Q: The target is a bacterial HIT domain-containing protein: MSYDVNNIFARILRQEIPCNKVFEDDKVLAFHDVHPKAPIHILIIPKGAYINFHDFHQHAEPETIIHLYKKVADIAEQFNLQQSGYRLITNCGVDGGQEVPHYHIHLVGGDKLGTAVGK

The starting minibinder is: NSALMDIFYLLRYAAMKPLDEEDKEQVYSAVDYAKENAEGLEEAVDELREKTAKAIEEGKYSGAENVEKLFELIDERLEELNQ

A model of the two together, with the target as the first chain:
């Protein structure tokens, strides 16, 4: 319900924890996942304190929402994924497997990806 | 505990690339936070070091030199905080 200001992405945004940066502007930060599930595995996050997709959708300015999606596409092109393909994933809540309560999109690609949902 | 999870994150981060000057300051910041907000930090670091060293000996770990530097920085900062 409330945003935990001490989650690891919040601390990365405050530069208390390092990240292997891919892109940054005033609204967005993107960095390599430290547990990559594919040759390219990038996390793309808004800088605002949004817990998950629903929180972001309900509270972010429309311009910020548009900007985030455009940056996801820009980053996919930077890594040449528009031809070979990629997967965008956002996990929400316990059943979705969300481990960090700061809204983030996984950009995954660079090799053949397995089943979208498994056990 | 989320404060100890920062240490696990740093281990993975250090395995990806050599730690630079900016990284060192952020490692210290994470240690300070964990010391203030988690019990048993020293024990957790010791356990993590043992597991990591075993994985390195078994050839299951990349970035071994970078990770050893991480533990050196953690030890240095903990010593400073315990003064």
């Amino acid at each position: 319900m409330s945003y935990d200001v001490n989650n690891i992405f919040a601390r990365i945004l405050r530069q208390e924890i390092p990240c292997n940066k891919v892109f940054e502007d005033d609204k967005v930060l993107a960095f390599h996942d430290v547990h990559p599930k594919a040759p390219i595995h990038i996390l793309i996050i808004p800088k605002g304190a949004y817990i998950n997709f629903h929180d972001f959708h309900q509270h972010a300015e429309p311009e910020t929402i548009i900007h985030l999606y455009k940056k996801v596409a820009d980053i996919a092109e930077q890594f040449n994924l528009q031809q070979s393909g990629y997967r965008l994933i956002t996990n929400c809540g316990v059943d979705g497997g969300q481990e960090v309560p700061h809204y983030h999109i996984h950009l995954v690609g660079g090799d053949k990806l397995g089943t979208a949902v498994g056990k | 505990n989320s404060a100890l999870m920062d240490i696990f994150y740093l281990l993975r981060y250090a395995a990806m690339k050599p730690l630079d000057e900016e990284d060192k300051e952020q490692v210290y910041s994470a240690v300070d936070y964990a010391k203030e907000n988690a019990e048993g930090l020293e024990e957790a670091v010791d356990e993590l070091r043992e597991k990591t060293a075993k994985a390195i000996e078994e050839g299951k770990y990349s970035g071994a030199e970078n990770v050893e530097k991480l533990f050196e920085l953690i030890d240095e900062r903990l010593e400073e905080l315990n003064q």

A: All structures and binding effects discussed here are computed predictions, not measurements.

Q: The first candidate is R12->N + L70->I + R77->S. Binder R12 rests against target V34 and H35, while the others make no steady contact. Does this strengthen, weaken or preserve binding?

A: It weakens it greatly, by this estimate. No reliable bound arrangement emerges, so contacts cannot explain the loss. The starting sequence remains the working design.

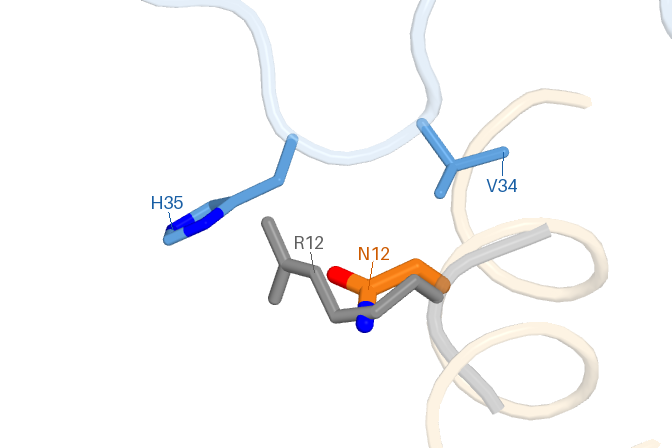
R12->N near target V34 and H35, with the old side chain gray, the new one orange and target residues blue. Throughout, dashed lines are the polar contacts of just the one model drawn; only those that persist from model to model count as bonds in the text.

Q: Binder M16, like R12, touches target V34. Does R12->N + M16->N + L70->I make it bind better?

A: No, it is predicted to bind far worse, with no clear placement. Shortening two side chains beside target V34 may remove too much packing.

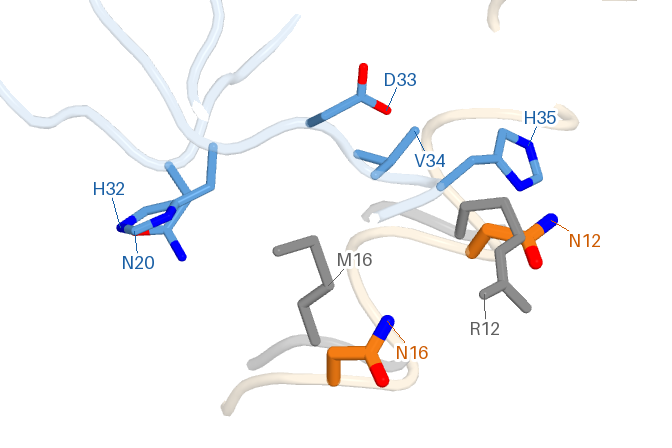
R12->N + M16->N overlaid on the earlier pose, near target D33, V34 and H35.

Q: Binder D6 forms a salt bridge with target R11, which binder A30 grazes and Y33 leans against. Would D6->F + A30->V + Y33->L strengthen the grip?

A: No, the modelled grip is much weaker, and the position uncertain. A likely cost is replacing an arginine's polar neighbours with hydrocarbon.

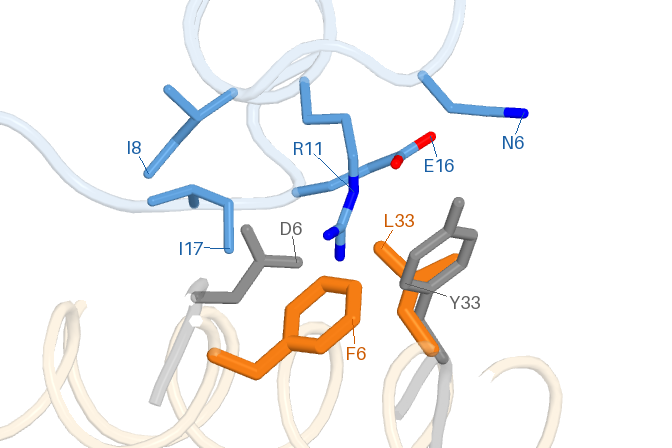
D6->F + Y33->L overlaid on the earlier pose, near target N6, R11 and I17.

Q: Binder R12 meets target V34 and H35, while the binder's own P18 has no steady partner. With R12->N + P18->F, would binding get stronger?

A: Yes, much stronger in the prediction, and this becomes the working design. Binder N12 still touches target V34, and binder Y13 and Y28 join it, Y28 also hydrogen bonding to that valine's backbone. Binder Q26 lets go of target Q15.

Binder F18 makes no lasting contact. Since R12->N also appears in two losing candidates, removing the proline may help the helices settle differently, but neither change is tested alone.

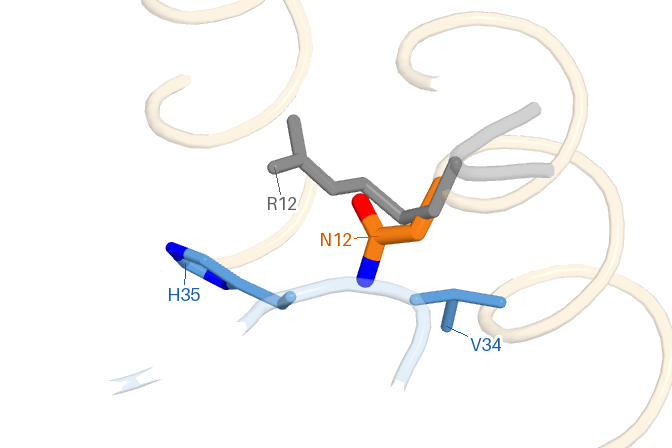
R12->N beside target V34 and H35.

Q: Binder Y13 now covers target P18, C19 and V34, binder L70 brushes target P18, and binder R77 sits near the like-charged target R11. What is your estimate for Y13->W + L70->M + R77->E?

A: Binding weakens, by this estimate. Binder E77 gains a salt bridge to target R11, but W13 loses target C19. The larger ring may fit that surface less well.

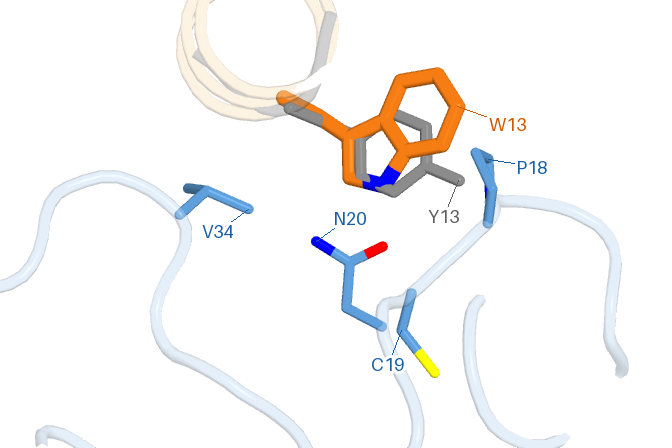
Y13->W beside target P18, C19 and V34.

Q: Binder L10 lightly touches target I17 and P18, next to the patch under binder Y13. Does L10->Q + Y13->T + R77->F improve binding?

A: No, predicted binding falls sharply, with no convincing complex. Threonine is probably too short to replace the tyrosine ring, though the other changes may contribute.

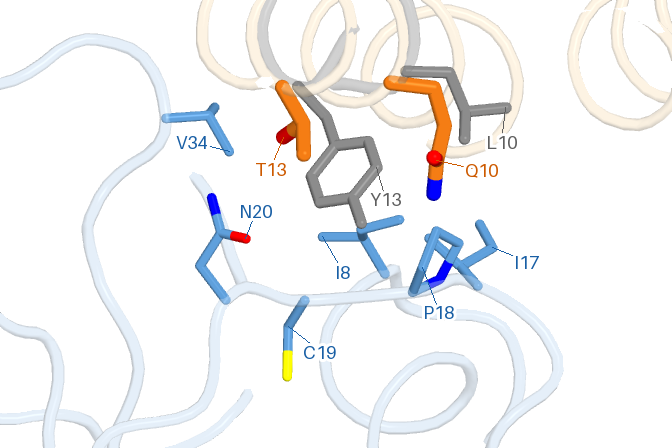
Y13->T + L10->Q overlaid on the earlier pose, near target I17, P18, C19 and V34.

Q: Binder N12, Y13 and M16 all touch target V34. Would N12->D + Y13->N + M16->V tighten the grip?

A: No, the computed grip is far weaker. The binder has no dependable placement, perhaps because smaller side chains leave the target's hydrophobic V34 poorly covered.

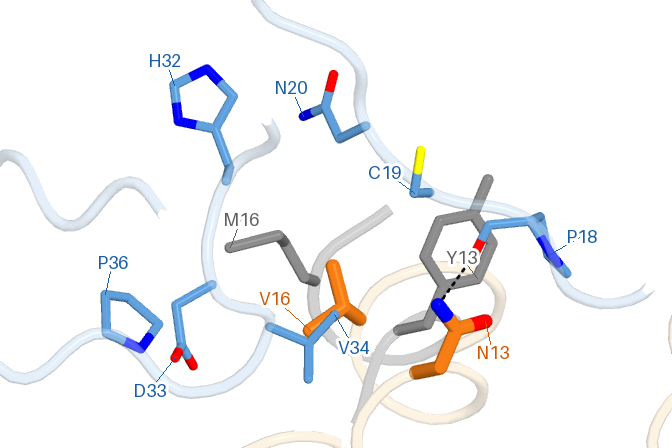
Y13->N + M16->V near target P18, C19, V34 and P36.

Q: Binder Y9 nestles among target I8, I12, I17 and V34 and hydrogen bonds to the backbone of target P18. With D6->F + Y9->Q + L70->F, would binding get stronger?

A: No, it is expected to weaken greatly, and no trustworthy pose appears. Losing both that central ring and the salt bridge to target R11 is a plausible cause.

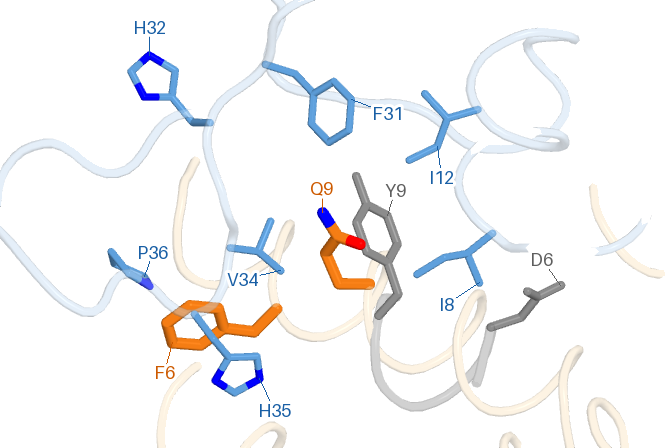
Y9->Q + D6->F with target I8, I12, F31 and V34.

Q: Binder D6 pairs with target R11, Y28 holds target V34 and H35, and L73 skims target E16 and P18. How do you estimate D6->N + Y28->P + L73->D affects binding?

A: It weakens substantially, by this estimate. Target R11 hydrogen bonds to binder N6 and forms a salt bridge with binder D73, but binder P28 only grazes target H35. Proline gives up the tyrosine's backbone bond and may also distort the second helix.

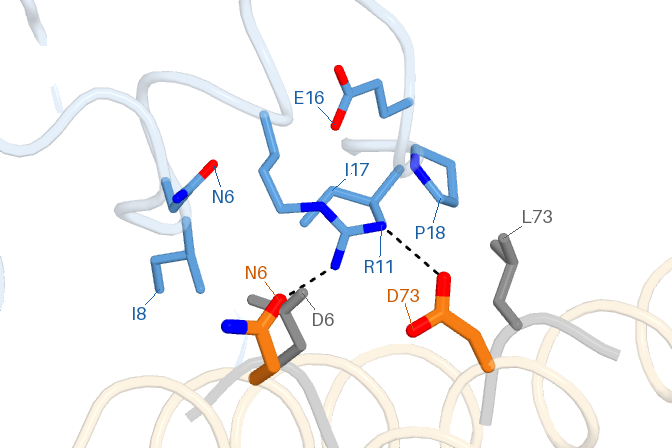
D6->N + L73->D near target I8, R11 and E16.

Q: Binder M5 touches target I8, N12 touches target V34, and M16 spans target V34 and P36. Does M5->A + N12->R + M16->K bind better?

A: No, far worse in the model. Binder R12 regains target H35, but A5 loses target I8, and K16 only brushes target N20 and D33. Losing both methionines' hydrophobic packing probably matters.

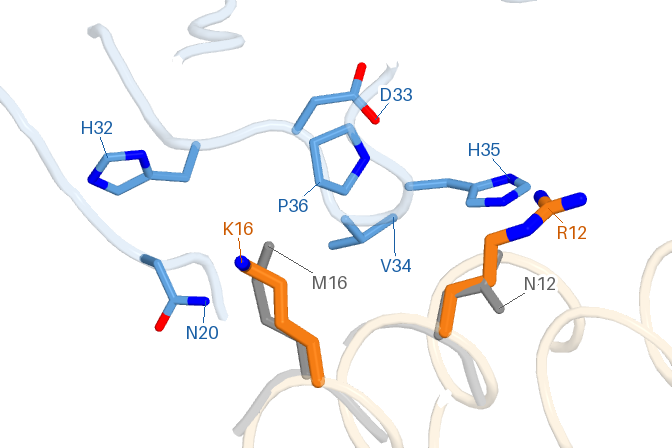
M16->K + N12->R near target N20, D33, V34 and H35.

Q: Binder Y9 and Y28 bond to the target backbone at P18 and V34. Would Y9->F + Y28->W + R77->N strengthen the grip?

A: No, the predicted grip weakens greatly. Binder W28 keeps its backbone bond but shifts its packing from target V34 toward P36, and N77 hydrogen bonds to target R11. Binder F9 retains its hydrophobic neighbours but loses its bond, suggesting that the hydroxyl matters, although that change is not isolated.

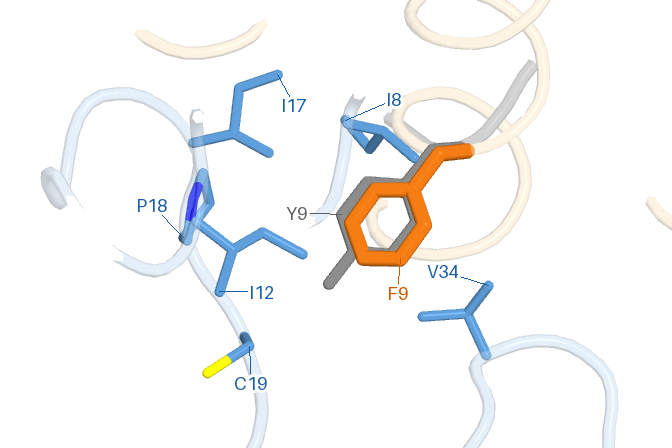
Y9->F among target I8, I12, I17, P18 and V34.

Q: If the binder carried D6->N + Y9->K + Y28->F, altering those same tyrosines and the partner of target R11, would binding get stronger?

A: No, it would be much weaker by this prediction, with no settled binding position. Both hydroxyls and the salt bridge are gone, and lysine's charge probably suits the target's isoleucines poorly.

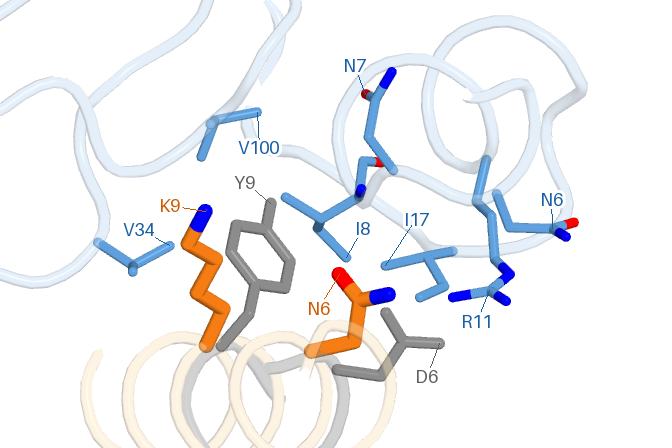
Y9->K + D6->N overlaid on the earlier pose, near target I8, R11, I17 and V34.

Q: Binder Y9 fills that isoleucine patch, and K17 just reaches target N20. Does Y9->A + K17->I + R77->E strengthen, weaken or preserve binding?

A: It weakens it severely, by this estimate. The binder cannot be placed reliably, likely because alanine leaves the patch unfilled.

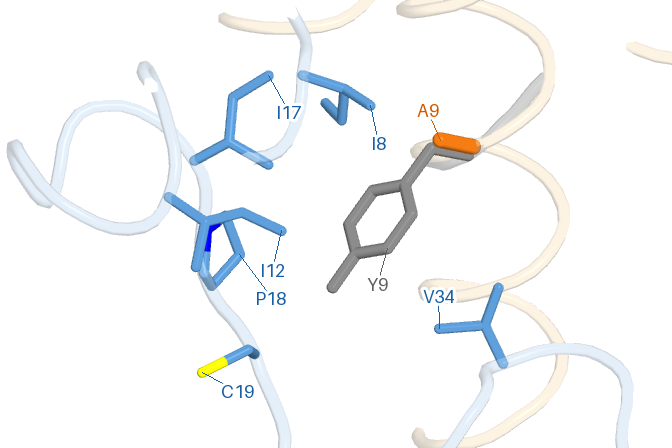
Y9->A overlaid on the earlier pose, among target I8, I12, I17 and V34.

Q: Binder S2 hydrogen bonds to target R11 and the backbone of target N6. Binder L70 grazes target P18, and R77 lies near target R11. Does S2->Y + L70->I + R77->S improve binding?

A: Yes, predicted binding goes up, making this the working design. Binder Y2 hydrogen bonds to target D4 and lies against target N6, N7 and P101. Binder I70 sits more fully on target P18, and S77 removes a positive charge beside target R11.

Added packing and reduced repulsion may both help. The last two changes also appear in the first candidate, so any benefit from them seems to depend on context.

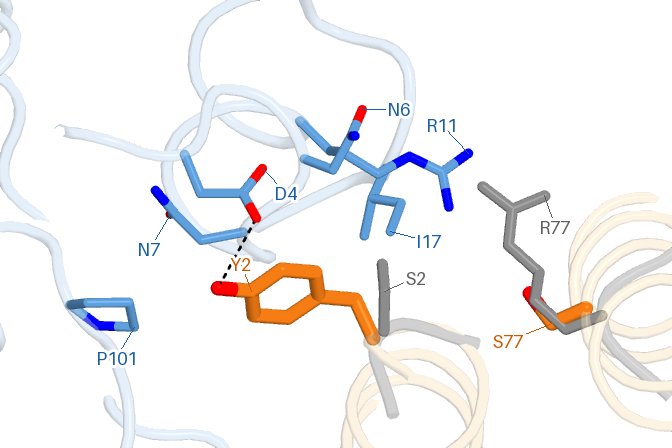
S2->Y + R77->S near target D4, N6, N7, R11 and P101.

Q: Binder L10 skims target I17 and P18, and S77 skims target R11. Would L10->K + S77->A strengthen the grip?

A: No, the modelled grip is far weaker. Binder K10 presses on target I17 and brings positive charge near target R11, so repulsion is a likely cause. Binder D6 also loses target I17, and A77 has no steady contact.

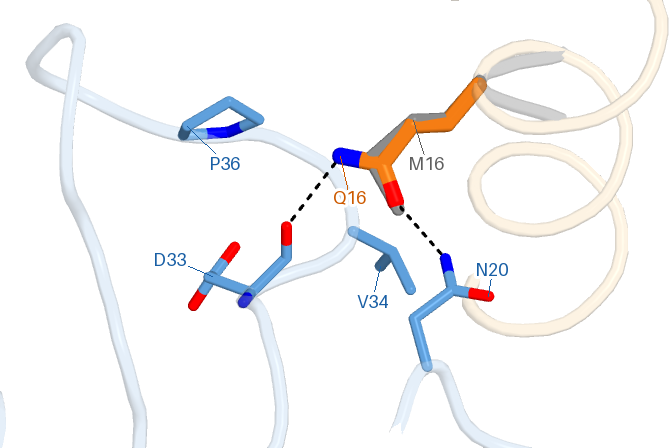
L10->K beside target R11, I17 and P18.

Q: Binder M16 rests on target V34 and P36, while binder A38 and N66 have no lasting target contact. With M16->Q + A38->G + N66->E, would binding get stronger?

A: Yes, it is predicted to, and all three changes enter the working design. Binder Q16 keeps target V34 and adds hydrogen bonds to target N20 and the backbone of target D33. Glutamine seems to combine reach with a suitable polar tip. Binder G38 and E66 stay out of contact but could help indirectly.

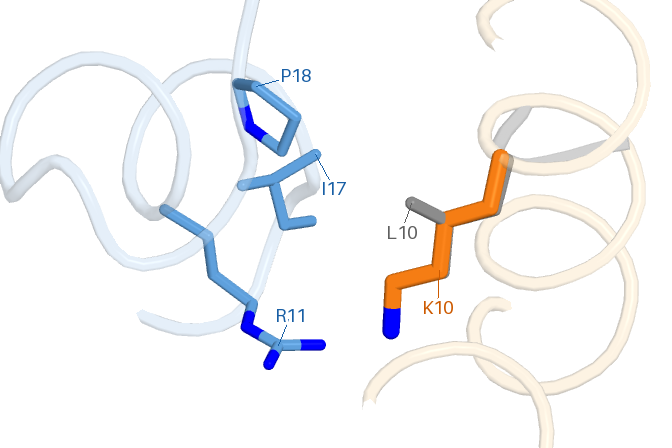
M16->Q beside target N20, D33, V34 and P36.

Q: Binder Y9 occupies the isoleucine patch, K17 brushes target N20, and Y28 holds target V34 and H35. What is your estimate for Y9->W + K17->Y + Y28->R?

A: Binding weakens greatly, by this estimate. Binder W9 keeps the backbone bond and reaches target F9, F31 and L43, while Y17 bonds to target N20. However, W9 loses target I17, and binder R28 and Q16 no longer pack against target V34. Those losses may outweigh the gains, but the contacts do not clearly explain so large a drop.

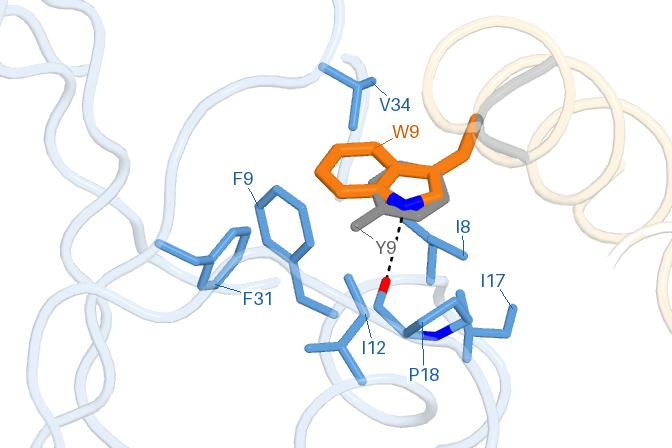
Y9->W among target I8, F9, I12, I17, F31 and V34.

Q: Binder D6 pairs with target R11, N12 touches target V34, and Y13 covers target P18, C19 and V34. Does D6->E + N12->D + Y13->M bind better?

A: No, it is predicted to bind worse. Binder E6 keeps the salt bridge and D12 adds a hydrogen bond to target H35, while M13 trades target C19 for N20. Losing the ring may be the cost, though the effects cannot be separated.

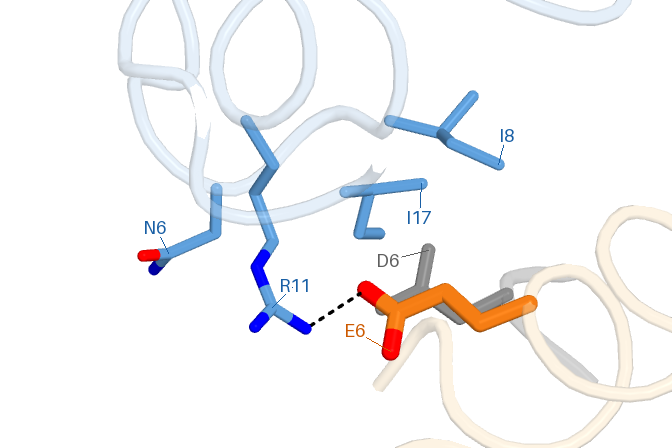
D6->E near target I8, R11 and I17.

Q: Which design comes out best overall?

A: The one carrying R12->N + P18->F, then S2->Y + L70->I + R77->S, then M16->Q + A38->G + N66->E. It is predicted to bind far better than the start, with a confidently modelled interface.

Its sequence is: NYALMDIFYLLNYAAQKFLDEEDKEQVYSAVDYAKENGEGLEEAVDELREKTAKAIEEGKYSGAEEVEKIFELIDESLEELNQ

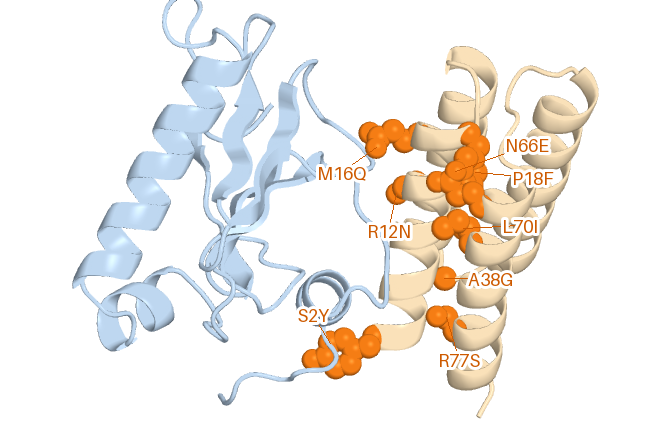
The final complex, with the target pale blue, the binder pale orange and side chains that differ from the start as orange spheres.

Q: What does this target want from a binder?

A: The changes come in groups, so individual roles are inferred. The predictions favor a first helix with tyrosine at binder position 9, packing among target I8, I12, I17 and V34 while bonding to the backbone of target P18. Beside it, they favor an acidic D6 facing target R11 and a hydrophobic M5 on target I8.

Around target V34, they favor binder Y13 and Y28, a compact N12, and Q16 reaching polar partners. At the edges, binder Y2 covers target D4, N6 and N7, I70 meets target P18, and a small, neutral S77 sits by target R11. Replacing the binder's proline at 18 may support this arrangement indirectly.

The predictions disfavor replacing binder Y9, Y13 or Y28, even with other aromatics, removing the charge at binder position 6, shortening position 16, or adding positive charge near target R11. Extra salt bridges or hydrogen bonds do not rescue predicted binding in candidates that disturb those three tyrosines.